Nanobody side chains against a LuxR-type protein from Rhodobacterales

A single phenylalanine is the only aromatic residue in this binding site, a largely hydrophobic patch of helix and neighbouring loops. The target is an HTH luxR-type domain-containing protein from Rhodobacterales, and the binder is a nanobody. All the structures here are computer predictions, and every outcome comes from evaluating their interfaces, with nothing measured.

Target sequence: MVAAPQVITDDLPADTQSVTFEKVNAGMTVLRRLETGPLPDVMLLDFDFPGFTGLKGIQTVRALLGTRPLGAVVPGAPLELARRLLAVGADAVLPVATPGVALRAAVSLLAAGQRFVIVAPTARPEGHSAAEPLSERELQVLEGICDGLQNKEIAHAFHVQEVTVKMHVRAIIRKLGARNRTQAAMIARDLGIV

Starting nanobody: QVQLVESGGGLVQAGGSLRLSCAASGSISSINLMGWYRQAPGKERELVAAIVIRGGSTYYADSVKGRFTISRDNAKNTVYLQMNSLKPEDTAVYYCAAYDFGYLQEYWGQGTQVTVSS

This is the structural model for those sequences.
């Protein structure tokens, strides 16, 4: 079941798997459907869905779904919001629930019991710090940190200067709200982004 | 634009192994999810395996669980499909797919033929 305000679930992909998509457009319809009908195998809920908004919406749906997989759809979610969504019962955080290949793959991951966060990195190579997600380079550097690589090893792997890696590490620590490099790695693993 | 280049397909005896590769190039910074699809003659294209590029969460179709492994090379922007214990039913064109959630774009490779002889 997909509870999102956009027409992102009406494109029923009967093309690869016996997956039936059900779209729900109204909060009272979601509540009635979950209370009275057979529970869905997987649910996606838009973070801003009318009547079921925010963290309370996720908590309410989690309570109704029991242990069944639940994904939160959050355009441009900061990593701190993603952590809170997982803490209140989401199994995954997605930037959008777009019809097609990615939606089918995301639903398949959730149905398999996987927990994950998909971050939509900025298109800007230089990265900006205004309460934003990690840039692509910052995500690459963070992956190296989580693999136990030193800055010089990360610099070598990505063909950049070590001083460039140091600047990215500082930005990562700040953006994750970490105290240090070690805590940044732990937060990244807790969020499933590396 | 993102380009996907598949390699590693071919002819193999039943019970054999192949490793498919998909190298991504171009504006790849926003790719979030990659996967392998296959299409046998007269059948619809099906998702075989998928991987979240960050975090490494994976999916496998029931027909390939325990035989196929999807993995990613962190430095090369390359996704692999290790296919073991191949069966004639695995014969298909295999397509790499990538998805950019930021720009709502999906990208496909040209496909690589895998043929498993009995």
């Amino acid at each position: 079941m997909v509870a999102a305000p956009q027409v992102i679930t009406d494109d029923l992909p009967a093309d690869t798997q016996s997956v039936t998509f059900e779209k729900v457009n109204a909060g009272m319809t979601v509540l009635r459907r979950l209370e009275t009908g057979p529970l869905p195998d997987v649910m996606l809920l838009d973070f801003d869905f009318p009547g079921f908004t925010g963290l309370k919406g996720i908590q309410t749906v989690r309570a109704l779904l029991g242990t069944r997989p639940l994904g939160a759809v959050v355009p441009g979610a900061p990593l701190e919001l993603a952590r809170r969504l997982l803490a209140v019962g989401a199994d995954a955080v997605l930037p959008v629930a777009t019809p097609g290949v990615a939606l089918r793959a995301a639903v398949s991951l959730l149905a398999a019991g996987q927990r994950f966060v998909i971050v939509a990195p900025t298109a800007r190579p230089e990265g900006h710090s205004a309460a934003e997600p990690l840039s692509e380079r910052e995500l690459q550097v963070l992956e190296g940190i989580c693999d136990g690589l030193q800055n010089k090893e990360i610099a070598h792997a990505f063909h950049v200067q070590e001083v460039t890696v140091k600047m990215h590490v500082r930005a990562i620590i700040r953006k994750l709200g970490a105290r240090n490099r070690t805590q940044a790695a732990m937060i990244a693993r807790d969020l499933g982004i590396v | 634009q993102v380009q996907l280049v598949e390699s590693g397909g071919g002819l193999v005896q039943a019970g054999g192994s192949l490793r498919l590769s998909c190298a991504a190039s171009g504006s790849i910074s926003s790719i979030n999810l990659m996967g392998w699809y296959r299409q046998a003659p007269g059948k619809e294209r099906e998702l075989v395996a998928a991987i979240v590029i960050r975090g490494g969460s994976t999916y496998y179709a029931d027909s390939v669980k325990g035989r196929f492994t999807i993995s990613r090379d962190n430095a090369k922007n390359t996704v692999y499909l290790q296919m073991n214990s191949l069966k004639p039913e695995d014969t298909a064109v295999y397509y790499c797919a990538a998805y950019d959630f930021g720009y709502l774009q999906e990208y496909w490779g040209q496909g690589t033929q895998v043929t498993v002889s009995s």

Numbering runs sequentially along each chain rather than following an antibody scheme. Each round makes replacements in the nanobody and is compared with the best design so far, initially the starting one.

1. Leu33→Glu/Leu104→Ile. In CDR1, Leu33 rests on the target's helical Ala105, while Leu104 in CDR3 lies against the target's Val96 and Thr98. Predicted affinity decreases sharply, and the nanobody cannot be placed reliably. A carboxylate facing a nonpolar helix surface is a plausible cause, though the differently branched isoleucine may contribute.

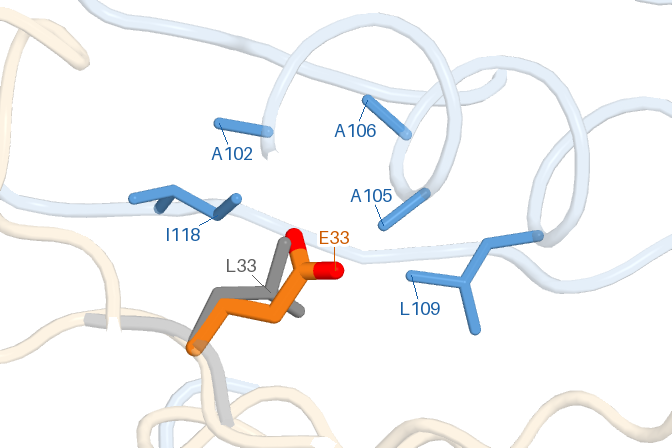
Leu33→Glu overlaid on the earlier pose near target Ala102, Ala105 and Leu109, with the old side chain gray, the new one orange and target residues blue. Here and below, any dashes link polar atoms that lie close in one sampled model; only those that persist from model to model count as bonds in the text.

2. Ser57→Arg/Tyr103→Arg. Ser57 in CDR2 hydrogen bonds to the backbone of target Arg115, and Tyr103 in CDR3 only grazes target Ala123. The result is a large predicted loss, with no dependable binding mode. Perhaps arginine cannot reproduce serine's short-range bond and brings positive charge too close to Arg115, but the two replacements cannot be separated.

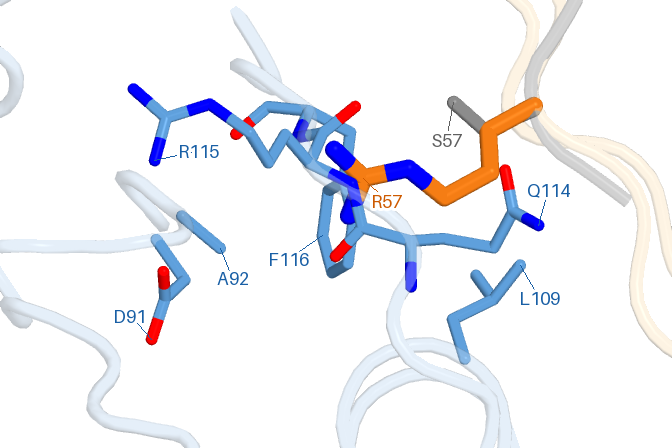
Ser57→Arg overlaid on the earlier pose near target Gln114, Arg115 and Phe116.

3. Tyr59→His/Tyr99→Met. Tyr59 in CDR2 covers the target's Ser108 and Leu109, and Tyr99 in CDR3 meets its Ala102. This pair comes out far behind in the prediction, and its placement is uncertain. Both tyrosines sit on the same target helix, so altering them together may loosen the hold at two points.

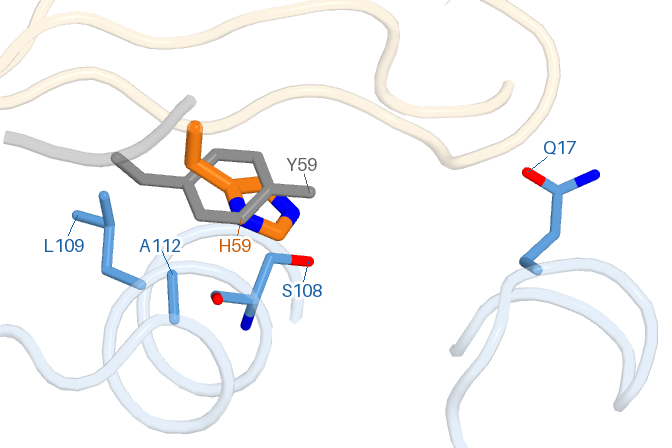
Tyr59→His near target Ser108, Leu109 and Ala112.

4. Val52→Tyr. This CDR2 valine leans on the target's Phe116. Predicted affinity is much lower, and no convincing complex emerges. Pairing two aromatic rings can sound attractive, but a space that suits valine probably cannot hold tyrosine.

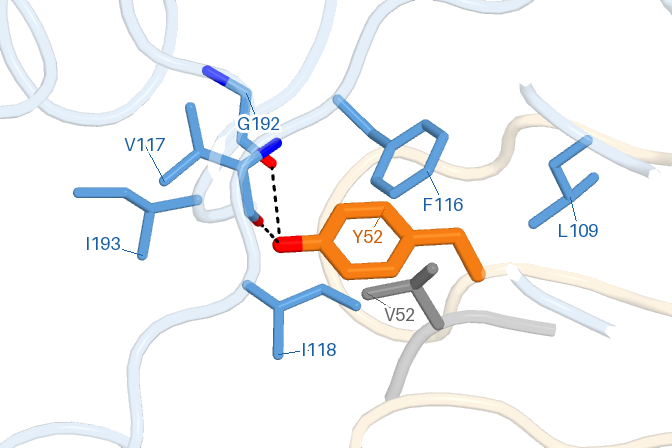
Val52→Tyr near target Leu109, Phe116 and Ile118.

5. Gly55→Asn. Gly55 in CDR2 brushes the target's last residues, Gly192, Ile193 and Val194. Predicted affinity decreases, and the pose is too uncertain to read contacts from. The loop may need glycine's backbone freedom, or it may lack room for a side chain.

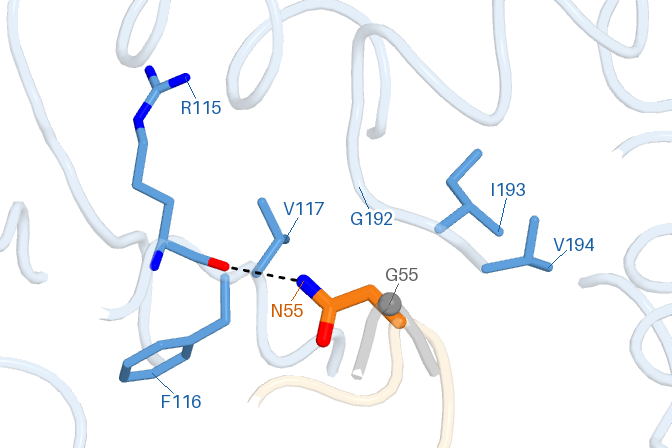
Gly55→Asn near target Gly192, Ile193 and Val194.

6. Leu33→Met/Arg54→Gln. Leu33 touches target Ala105, while Arg54 in CDR2 forms a salt bridge with target Glu136 and contacts Leu139 and Ile193. Predicted affinity is essentially unchanged, and the starting design stays. In a shifted pose, Met33 reaches the target's Ala105, Ala106 and Leu109, whereas Gln54 merely skims its Leu79, Val117 and Val119. The salt bridge disappears, as does the bond from the nanobody's Asn32 to the Val119 backbone. Broader helix contact may offset those losses.

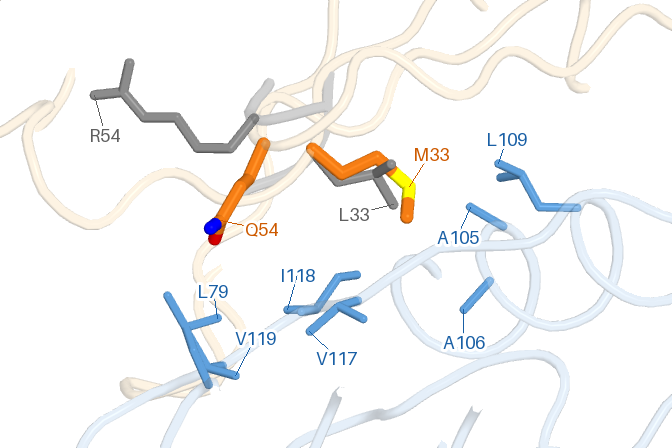
Leu33→Met/Arg54→Gln near target Ala105, Leu109 and Val117, with the old binder overlaid on the new pose.

7. Asn32→Tyr/Gly55→Asn. Asn32 in CDR1 touches target Ile118 and hydrogen bonds to the Val119 backbone, while Gly55 sits lightly against the target's tail. The predicted loss is large, and the model settles on no trustworthy arrangement. Since Gly55→Asn alone costs less, tyrosine probably adds harm by putting a bulky ring where an amide meets the backbone.

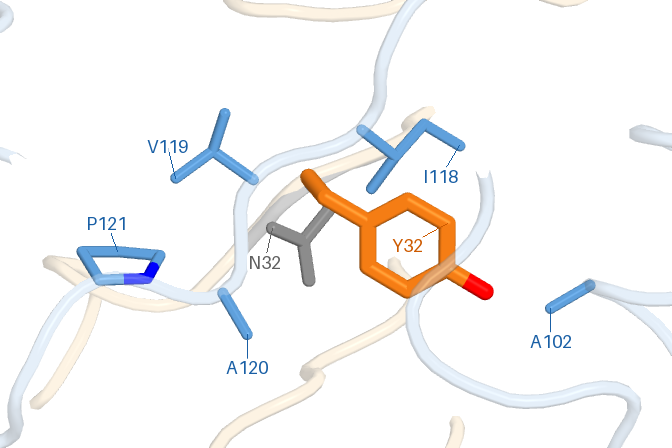
Asn32→Tyr overlaid on the earlier pose near target Ile118, Val119 and Pro121.

8. Tyr59→Asn/Tyr99→Glu. These are again the tyrosines over the target's Ser108, Leu109 and Ala102. Predicted affinity falls steeply, with no reliable pose. Both new residues offer less nonpolar surface, and glutamate may be especially costly to bury against alanine, though neither is tested alone.

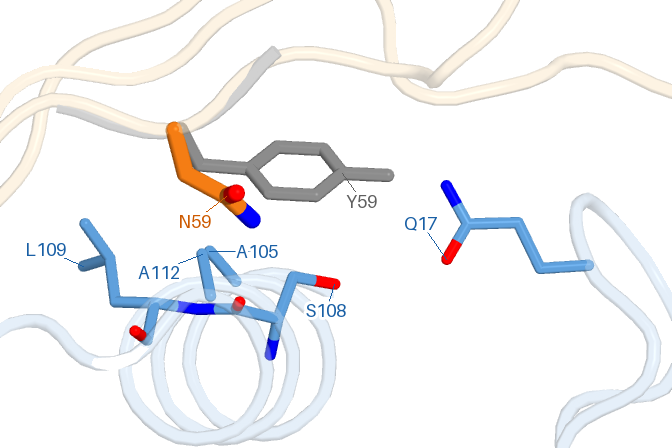
Tyr59→Asn overlaid on the earlier pose near target Ser108, Leu109 and Ala112.

9. Asn32→Gln/Phe101→Val. Asn32 holds the target's Ile118 and Val119 backbone, and Phe101 in CDR3 contacts its Pro95, Val96, Ala102 and Ile118. Predicted affinity increases, making this the best design so far. The nanobody shifts: Gln32 touches target Ile118 and Pro121 without the backbone bond, and the new valine lies along Ile118, Val119 and Ala120. The nanobody's Tyr99 and Glu106 both reach target Pro99, and Glu106 bonds to the Ala102 backbone, while Leu33 leaves Ala105. Removing the ring may let CDR3 settle differently, but glutamine could share the credit.

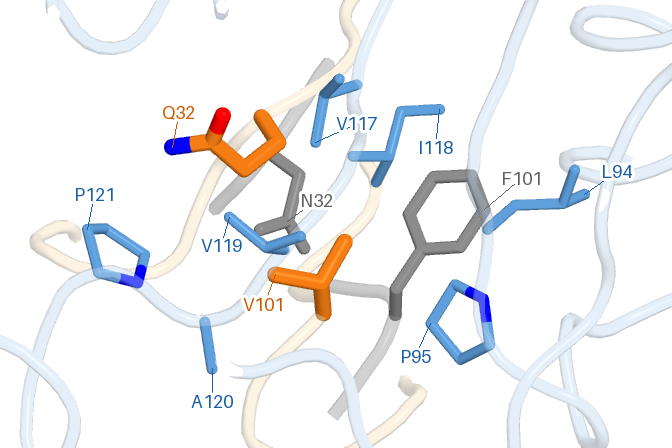
Phe101→Val/Asn32→Gln near target Pro95, Ile118, Val119 and Pro121.

10. Tyr59→Leu. The tyrosine still rests on target Ser108 and Leu109. The variant comes out far behind in the prediction and has no well-defined docking position. Hydrophobicity alone is evidently insufficient here, possibly because leucine has the wrong shape and nothing polar to offer the serine.

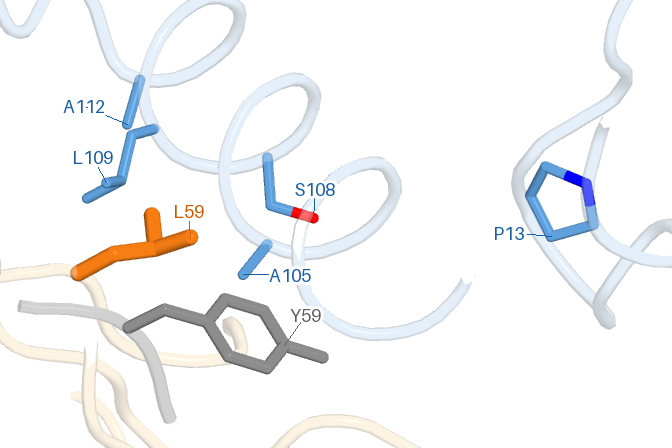
Tyr59→Leu near target Ala105, Ser108 and Leu109.

11. Tyr99→Phe. By now Tyr99 hydrogen bonds to target Thr98 and contacts Thr98, Pro99, Ala102 and Ile118. The replacement brings a predicted gain and is carried forward. With another shift in pose, phenylalanine keeps those packing partners and adds target Pro95. The ring probably fits this mostly nonpolar hollow better without a hydroxyl, even at the price of a hydrogen bond.

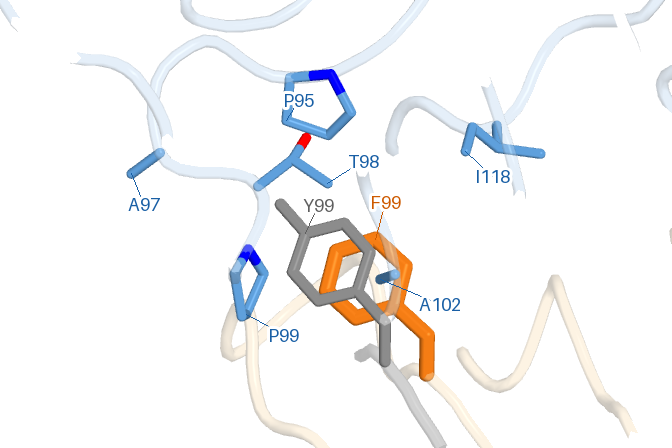
Tyr99→Phe among target Pro95, Thr98, Pro99, Ala102 and Ile118.

12. Tyr59→Thr/Glu106→Val. Tyr59 lies over target Ser108 and Leu109. Glu106 in CDR3 touches the target's Pro99, Val101 and Ala102, bonding to the backbone of the latter two. Predicted affinity is higher, and both replacements are kept. Thr59 preserves tyrosine's contacts and hydrogen bonds to both the side chain and backbone of Ser108. Val106 touches only Pro99, and the nanobody's Gln32 gains a bond to the target's Val119 backbone. Threonine's short reach may place a hydroxyl where histidine, asparagine and leucine cannot, though its contribution is not isolated.

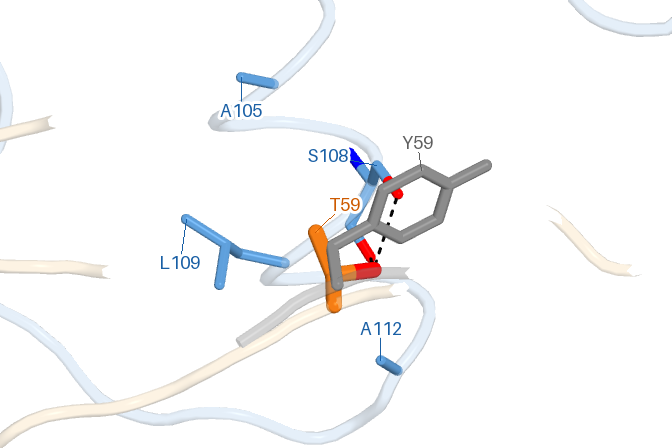
Tyr59→Thr near target Ser108 and Leu109.

13. Val101→Phe. This restores the starting residue where the nanobody's valine lines target Ile118, Val119 and Ala120. Predicted affinity decreases greatly. The ring contacts target Pro95, Thr98 and Ile118, and the nanobody's Phe99 loses Pro95 and Thr98 while picking up target Val101. Leu33 also loses target Ala102, and a new salt bridge from Arg54 to target Glu143 does not compensate. The two rings appear to compete for one hollow, which supports a role for valine in round 9.

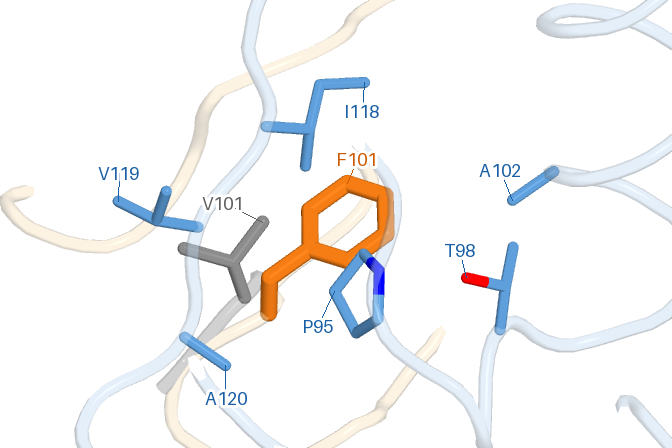
Val101→Phe near target Pro95, Thr98 and Ile118, with the old binder overlaid on the new pose.

14. Arg54→Asp/Val106→Glu. Arg54 has no persistent target contact at this stage, and Val106 touches target Pro99. The pair comes out behind in the prediction. Asp54 likewise finds no lasting partner, Glu106 touches the target's Pro99 and Val101 without regaining its backbone bonds, and Gln32 loses its bond to target Val119. That bond is also absent earlier when glutamate occupies position 106, hinting at a link, but the charge reversal at 54 could matter too.

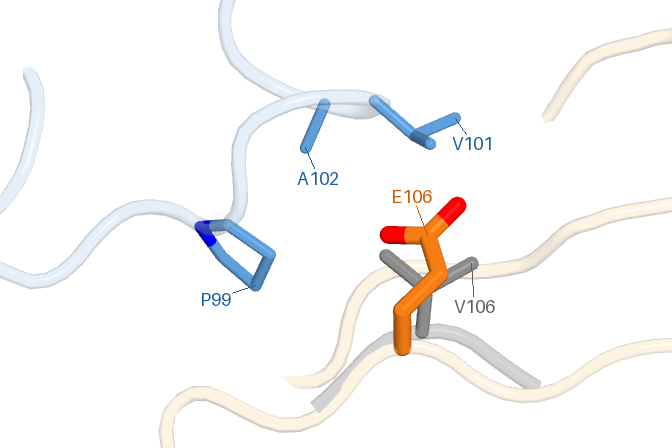
Val106→Glu near target Pro99, Val101 and Ala102.

15. Leu33→Met/Phe99→Leu. Leu33 now sits against target Ala102 and Ile118, and Phe99 spans Pro95, Thr98, Pro99, Ala102 and Ile118. A large predicted loss follows. Met33 adds target Ala105, but Leu99 retains only Pro99 and Ala102. The nanobody's Gln32 and Val101 both lose target Ile118, and the bond to Val119 goes. Leucine underfilling the hollow is the likelier cause, since Met33 is tolerated in round 6, albeit in a different setting.

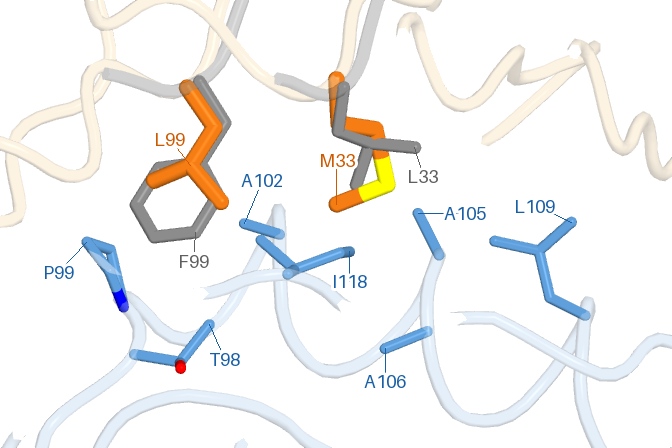
Phe99→Leu/Leu33→Met near target Pro99, Ala102, Ala105 and Ile118.

16. Val52→Met/Val101→Glu. Val52 contacts target Leu109, Phe116 and Ile118, while the nanobody's Val101 runs along Ile118, Val119 and Ala120. Predicted affinity is far lower. Both new residues lose Ile118, and the glutamate keeps only Val119. The nanobody's Ser57 also loses its bond to target Arg115, Leu33 leaves Ala102, and Phe99 leaves Pro95. Extra length at 52, charge at 101, or both may unseat the nanobody.

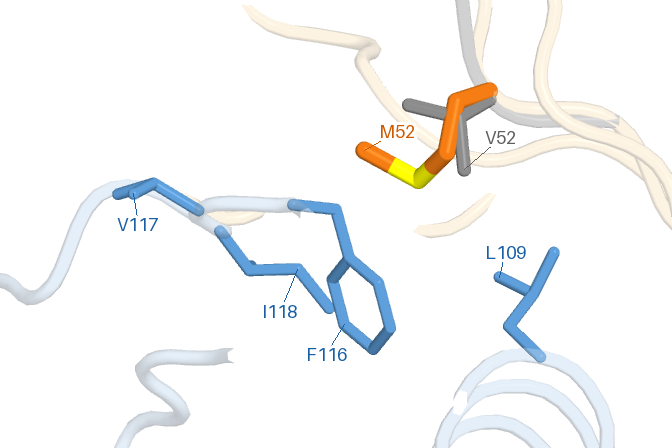
Val52→Met near target Leu109, Phe116 and Ile118, with the old binder overlaid on the new pose.

17. Gln32→Met. Gln32 touches target Ile118 and hydrogen bonds to the Val119 backbone. Predicted affinity drops heavily. The pose moves, and Met32 makes no consistent contact with the target. Methionine is about as long as glutamine, so the missing amide is the probable reason.

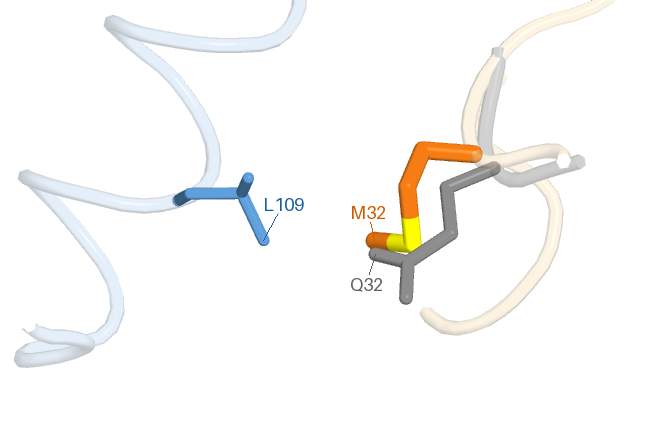
Gln32→Met with target Leu109, showing the old binder overlaid on the new pose.

The best design overall comes from round 12 and carries Asn32→Gln/Tyr59→Thr/Tyr99→Phe/Phe101→Val/Glu106→Val. Its predicted affinity is much higher than that of the starting nanobody, and its interface is modelled with confidence.

Final nanobody: QVQLVESGGGLVQAGGSLRLSCAASGSISSIQLMGWYRQAPGKERELVAAIVIRGGSTTYADSVKGRFTISRDNAKNTVYLQMNSLKPEDTAVYYCAAFDVGYLQVYWGQGTQVTVSS

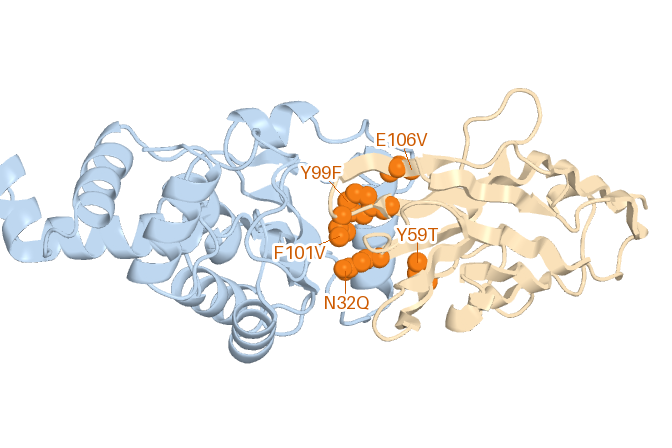
The final complex, with the target pale blue, the nanobody pale orange and side chains that differ from the start as orange spheres.

The predictions favor a close-fitting hydrophobic centre around the target's Ile118, which meets nanobody positions 32, 33, 52, 99 and 101. They favor phenylalanine at 99 for the hollow between target Pro95, Pro99 and Ala102, with a small valine at 101 beside it. Compact valine also suits 52, against target Phe116, while leucine at 33 and valine at 106 provide nonpolar contact with target Ala102 and Pro99, respectively. The framework's Tyr37 and Trp108 meet target Val101, and Leu47 meets Ala105, though none of these is varied.

Around that centre, the predictions favor neutral polar groups with the right reach: glutamine at 32 for the target's Val119 backbone, serine at 57 for its Arg115 backbone, and threonine at 59 for its Ser108. They argue against a second ring at 101, tyrosine at 52, leucine at 59, losing the amide at 32 and replacing Gly55 with asparagine. Added charges and non-aromatic residues at 99 also fare poorly, although that evidence comes entirely from paired replacements.